Researcher: The target is the enamine deaminase RidA, from unclassified Betaproteobacteria. The site is made mostly of loops, with a few helix and strand residues, and the starting design is a 69-residue minibinder.

Target sequence: MAKEFHNPEPFRSENRPYAMAVKAGKLVFLAGQLGVEFIDGRRTVVAPGNAERQIEKIFINMRSVLEGVGAGLADICWLQIFVTNIDDRLGMDAVRRRFFGETELPAATMVEVSRLALPGTVVEVNAIAVIEDR

Starting binder: SFADELGLNREEFFKLVKKAVENQVKKKGKKFENMSEEEKEEYIRKMLKRKFEIEDEEFIQKIIEEVLQ

Predicted starting complex, target first:
Amino acid sequence: MAKEFHNPEPFRSENRPYAMAVKAGKLVFLAGQLGVEFIDGRRTVVAPGNAERQIEKIFINMRSVLEGVGAGLADICWLQIFVTNIDDRLGMDAVRRRFFGETELPAATMVEVSRLALPGTVVEVNAIAVIEDR
Amino acid sequence: SFADELGLNREEFFKLVKKAVENQVKKKGKKFENMSEEEKEEYIRKMLKRKFEIEDEEFIQKIIEEVLQ
């Protein structure tokens, strides 16, 4: 019923027109994550053009955002993965296995798009998580 | 426009774009290495125009030269 809008550190203070996560009941909707780190309040692209390094950073960032709402990567039920070069899939699949394991994997879609919002980024991921009551 | 999203000057943007292209080319591996020189240039040119919206031919040519050297 009520929506909770979350911008946990260090993702706060970005002057962006969206929340990093929105919790509505048991559902958590994550903003799309790019392969960036936050240095001095600015987004810096990690390893421009390198999908494996970028999706690794994305999952690290997603985990931090989820921790800010009392959740973890294991609570993700659905992923959308947007790439600028679909040939990067196999390298990224290995990273996905390291972060999500082998069982109870989220549903997922991967598609190629013409561009992402920041130059040098080649992968973006958004997600929906489900948090159970205590 | 893209450079402005990251707060980069022209030199910093050039370095970012070059690194991105280098990483994509490296990942392409033998498929790229087996291309003719004309095919390699077209591959990079297409990436720059489509993925970066770069239309500046001098910029494009300099990227191509530095990546393929």

Modeller: All structures and outcomes here are computed rather than measured, with each effect judged by comparing predicted interfaces. The starting binder cannot be placed reliably on the target. Each round builds on the best design so far, called the parent.

Researcher: What happens with binder Leu16 to Tyr in helix 2 and Phe52 to Ala in helix 4?

Modeller: The pair comes out behind in the prediction. Neither design has a dependable placement, so contacts cannot explain why. The starting design remains the parent.

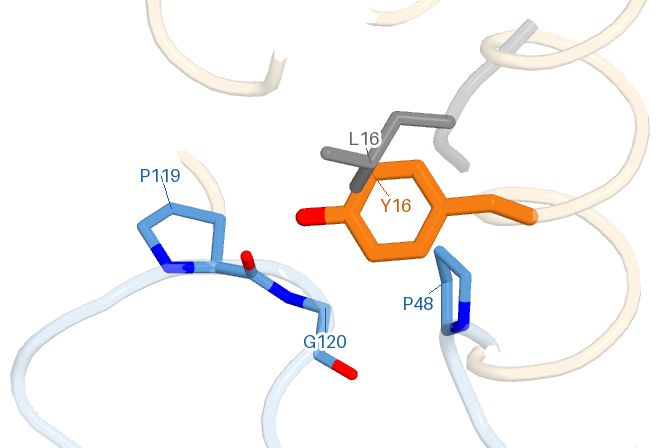
Leu16 to Tyr near target Pro48, Pro119 and Gly120, with the old side chain gray, the new one orange and target residues blue. In every panel, a dashed line is a polar contact in that particular model; some don't hold up in repeat predictions, and the text doesn't count them.

Researcher: And Ala20 to Leu with Lys51 to Gly, in the same two helices?

Modeller: These are also expected to hurt, and are dropped. The binder still has no clear position, leaving the cause unknown.

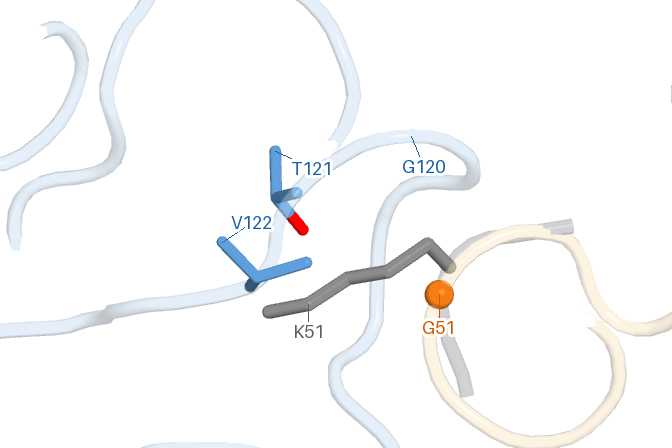
Lys51 to Gly near target Gly120, Thr121 and Val122.

Researcher: What about Gln24 to Arg in helix 2, with Lys51 to Gln?

Modeller: That comes out ahead in the prediction and becomes the parent. The binder now has a defined position. Its Arg24 lies against target Gly49, hydrogen-bonds to that backbone and forms a salt bridge with target Asp88. Binder Gln51 rests on target Thr84 and hydrogen-bonds to the Ser114 backbone. Loops often leave backbone groups free for such polar side chains, though either change could be responsible.

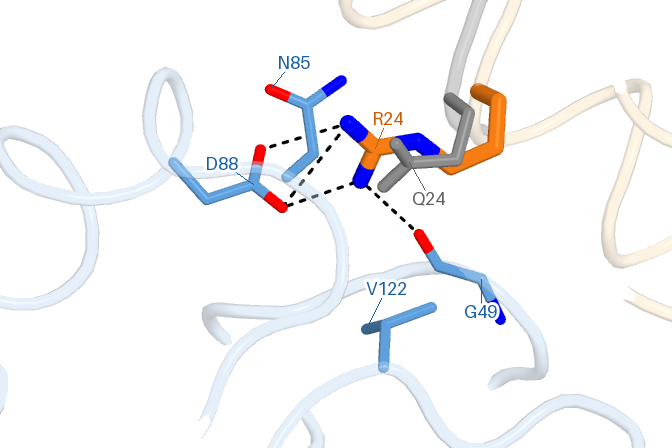
Gln24 to Arg near target Gly49, Asn85, Asp88 and Val122.

Researcher: How does Ala20 to Val fare?

Modeller: It is expected to hurt badly and is discarded. Binder Ala20 sits against target Pro48, and with valine the placement becomes uncertain. There is probably too little room for a branched side chain beside the proline ring.

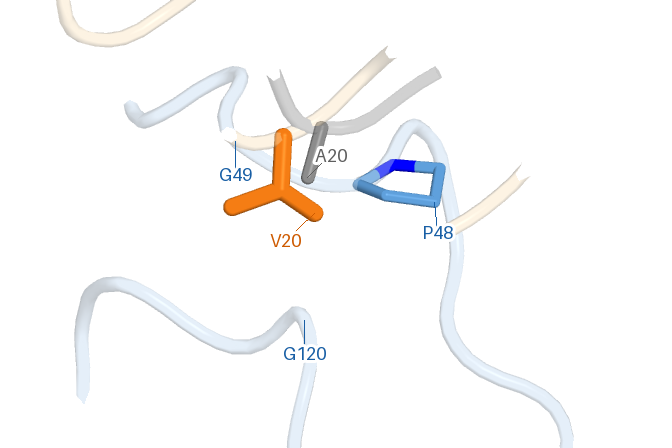
Ala20 to Val near target Pro48, Gly49 and Gly120.

Researcher: What of Leu16 to Met and Lys19 to Arg, both in helix 2?

Modeller: The prediction puts them behind, so the parent stays. Methionine still touches target Pro48 and Pro119, and arginine still touches Pro48. Elsewhere, binder Leu6 loses target Val45 and binder Phe13 loses Pro119. That reduced nonpolar packing may explain the setback.

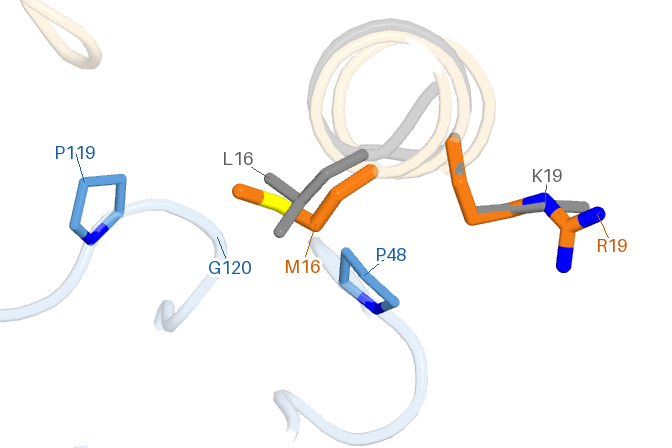
Leu16 to Met and Lys19 to Arg near target Pro48, Pro119 and Gly120.

Researcher: And Phe13 to Glu, earlier in that helix?

Modeller: It comes out far behind in the prediction and is dropped. The phenylalanine ring lies against target Pro119, whereas the glutamate variant has no reliable placement. A charge probably suits this nonpolar spot poorly, or disturbs the binder's own packing.

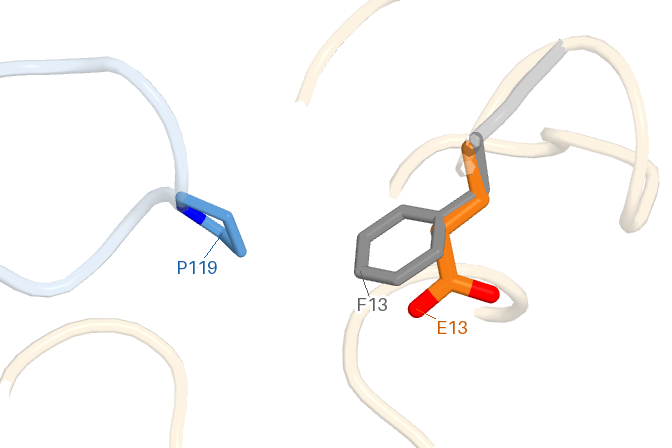
Phe13 to Glu near target Pro119.

Researcher: What does Leu16 to Tyr do alone?

Modeller: It comes out about level, so the parent keeps leucine. Tyrosine retains target Pro48 and Pro119, adds Val45 and Gly120, and hydrogen-bonds to the Pro119 backbone. Binder Glu5 also gains target Leu118. However, binder Phe2 loses target Arg115, and binder Leu6 loses Val45 and Pro119. The gains and losses may cancel.

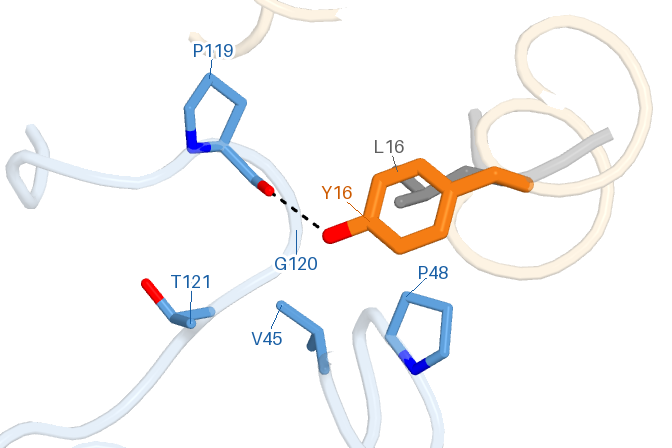
Leu16 to Tyr near target Val45, Pro48, Pro119 and Gly120.

Researcher: How about reversing a charge, with Lys19 to Glu?

Modeller: This is expected to help, and Glu19 is carried forward. Both side chains touch target Pro48, so the contacts offer no explanation. A more favorable charge balance is one possibility.

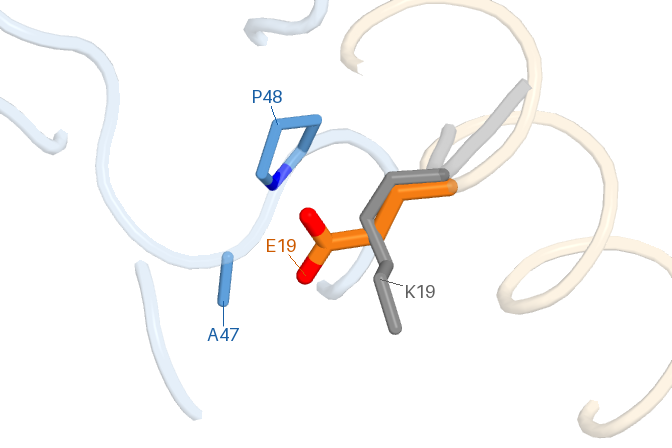
Lys19 to Glu near target Ala47 and Pro48.

Researcher: Suppose Phe2 to Asn in helix 1, Asn9 to Ser in a loop, Leu16 to Tyr, and Arg50 to Lys in helix 4 come together?

Modeller: The set comes out ahead in the prediction, and all four enter the parent. Binder Tyr16 again spans target Val45, Pro48, Pro119 and Gly120, with its hydrogen bond. Binder Asn2 keeps Pro119 but gives up target Arg115, while position 9 makes no lasting contact either way. Binder Lys50 rests on target Ser114, where arginine only grazed Arg115.

Elsewhere, binder Lys27 gains target Asp88, binder Leu6 loses Val45 and Pro119, and binder Phe13 loses Pro119. Tyrosine alone was level in an earlier parent, and no single change can take the credit.

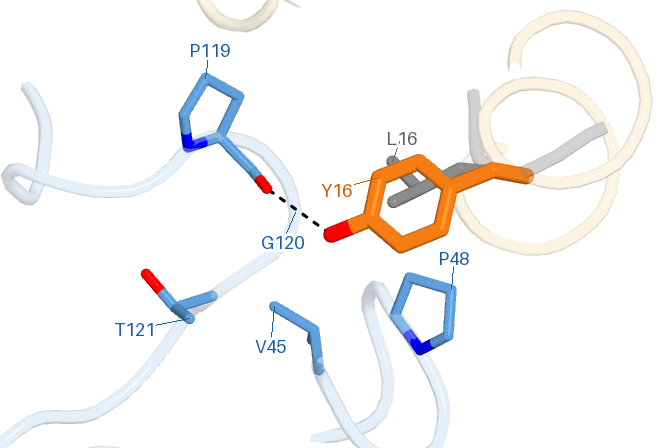
Leu16 to Tyr among target Val45, Pro48, Pro119, Gly120 and Thr121.

Researcher: What follows from Leu6 to Phe in helix 1, plus Glu19 to Trp, Ala20 to Gly and Phe52 to Leu?

Modeller: Together they are expected to hurt a great deal, and none is kept. In the parent, binder Leu6 meets target Leu118, binder Glu19 and Ala20 meet Pro48, and binder Phe52 covers Pro119 and Gly120. The variant has no trustworthy position. Added bulk, a helix loosened by glycine or the lost ring could each contribute.

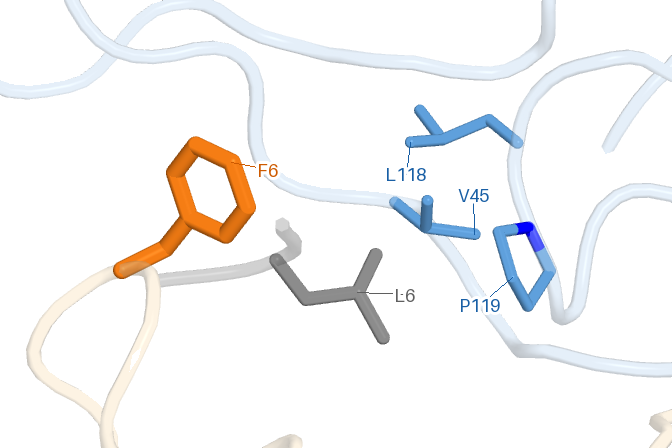
Leu6 to Phe near target Val45, Leu118 and Pro119.

Researcher: And Lys50 to Ala?

Modeller: The prediction leaves it far behind, so lysine stays. Its long chain lies against target Ser114, and with alanine the binder cannot be placed with confidence. Reach or positive charge seems to matter here.

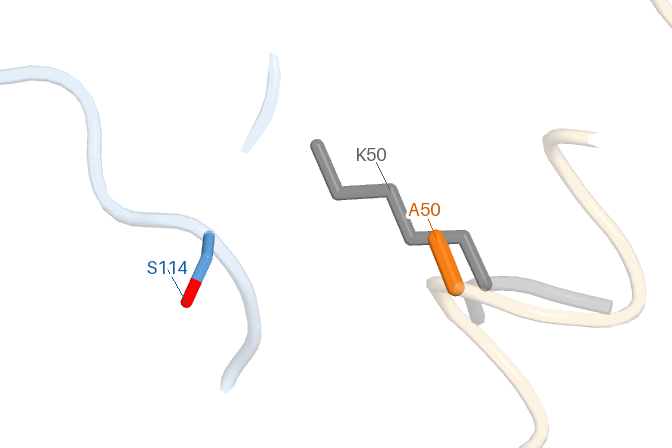
Lys50 to Ala near target Ser114.

Researcher: What about Phe13 to Tyr, Arg24 to Gln and Lys50 to Arg, with Glu65 to Lys in helix 5?

Modeller: This combination is expected to hurt and is set aside. Binder Gln24 keeps the hydrogen bond to target Gly49 and makes others to Asn85 and Asp88, but loses the salt bridge and the packing against Gly49. Binder Arg50 bonds through its backbone to target Arg115, without lysine's Ser114 contact. Positions 13 and 65 have no consistent target contact before or after. The missing charge pair is a plausible cause, but is not isolated.

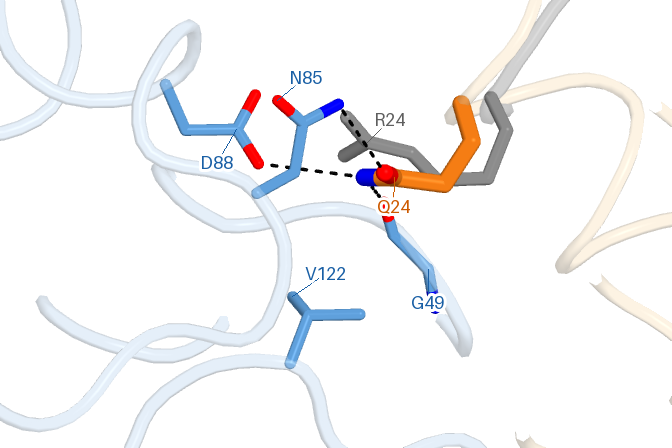
Arg24 to Gln near target Gly49, Asn85, Asp88 and Val122.

Researcher: How does Leu6 to Trp turn out?

Modeller: Far behind in the prediction, leaving the parent unchanged. Leucine fits against target Leu118, while tryptophan leaves the binder's position unresolved. Phenylalanine here also belonged to a losing set, so large rings may not fit.

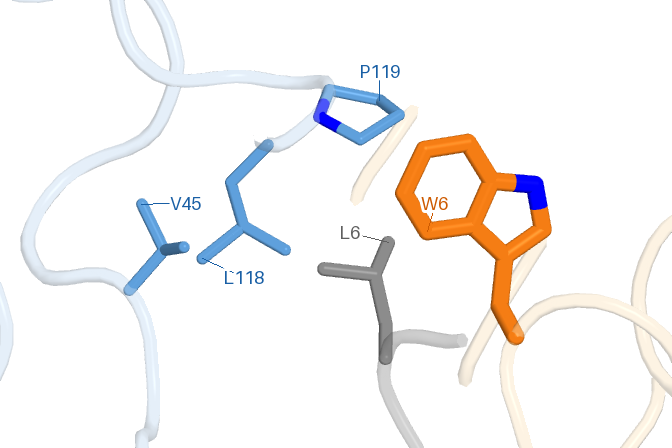
Leu6 to Trp near target Val45, Leu118 and Pro119.

Researcher: Take Glu5 to Ile in helix 1, Lys27 to Ser in helix 2, Phe52 to Arg, and Glu53 to Leu in the adjoining loop. What then?

Modeller: They are expected to make little difference and are not adopted. Binder position 5 moves from target Leu118 to Pro119. Binder Ser27 hydrogen-bonds to target Asp88 but lacks lysine's salt bridge to target Glu52. Binder Arg52 keeps Pro119, swaps Gly120 for Arg115, and bonds to the target backbone at Leu116 and Ala117. Binder Leu53 trades the Arg115 salt bridge for contact with Pro119 and Gly120.

Meanwhile, binder Leu6 regains Pro119, binder Lys50 bonds to the target Thr84 backbone and pairs with Glu112, and binder Gln51 loses its Ser114 bond. These exchanges apparently balance.

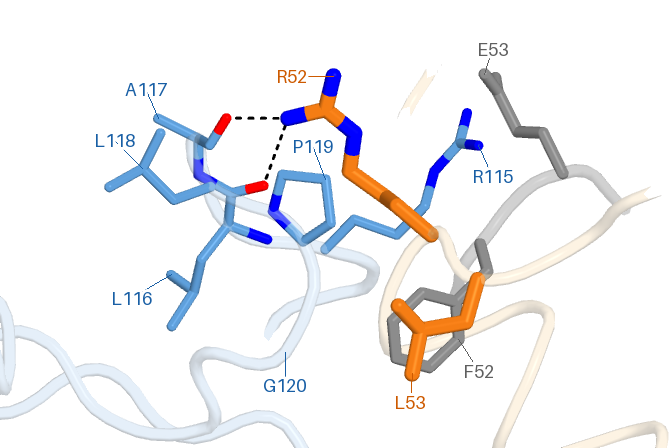
Phe52 to Arg and Glu53 to Leu along target Arg115 through Gly120.

Researcher: And Gln51 to Arg?

Modeller: It is expected to hurt severely, so glutamine remains. Its amide hydrogen-bonds to the target Ser114 backbone, and the arginine variant has no convincing placement. A longer, positive side chain may fit poorly near target Arg115, consistent with the uncertain placement of the starting design, which has lysine here.

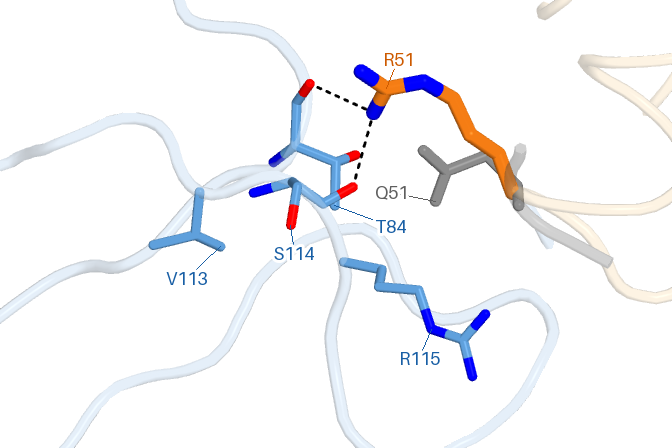
Gln51 to Arg near target Thr84, Val113, Ser114 and Arg115.

Researcher: What does Lys27 to Ser do alone?

Modeller: It comes out ahead in the prediction and becomes the parent. Lysine pairs with target Glu52 and leans on Asp88, whereas serine only brushes Asp88. The contacts do not explain the gain.

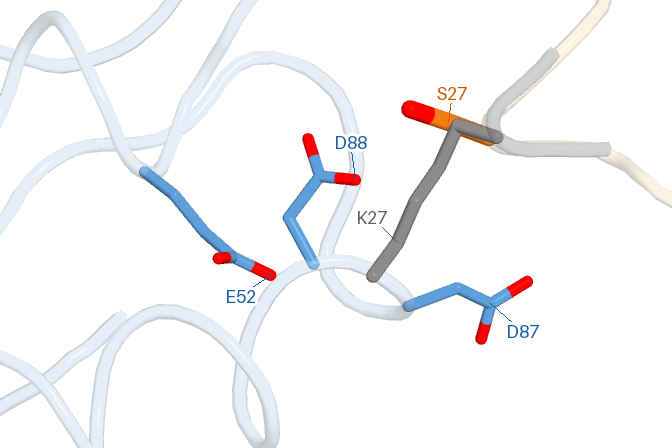
Lys27 to Ser near target Glu52, Asp87 and Asp88.

Researcher: Which design is best overall?

Modeller: This last parent, which comes out far ahead of the start and has a confidently predicted interface. It carries Phe2 to Asn, Asn9 to Ser, Leu16 to Tyr, Lys19 to Glu, Gln24 to Arg, Lys27 to Ser, Arg50 to Lys and Lys51 to Gln.

Final binder: SNADELGLSREEFFKYVKEAVENRVKSKGKKFENMSEEEKEEYIRKMLKKQFEIEDEEFIQKIIEEVLQ

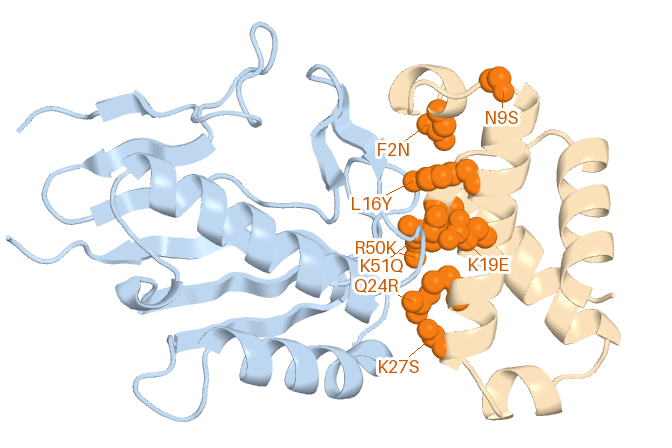
The final complex, with the target pale blue, the binder pale orange and side chains that differ from the start as orange spheres.

Researcher: So what does this target want from a binder?

Modeller: The predictions favor close packing around target Pro48 and Pro119, bordered by hydrogen bonds to loop backbone. Binder Tyr16 spans both prolines, small Ala20 and acidic Glu19 sit against Pro48, and binder Asn23 bonds to its backbone. Binder Phe52 and Asn2 meet Pro119, while binder Glu5 and Leu6 meet target Leu118.

Among polar contacts, they favor arginine at binder position 24 facing target Asp88, with lysine at 50 and neutral glutamine at 51 beside target Ser114. Binder Glu53 pairs with target Arg115, although a set replacing both it and Phe52 comes out level. Serine is preferred to lysine at 27, despite the lost salt bridge.

The binder changes expected to hurt most on their own are extra bulk at 6 or 20, glutamate at 13, alanine at 50 and arginine at 51.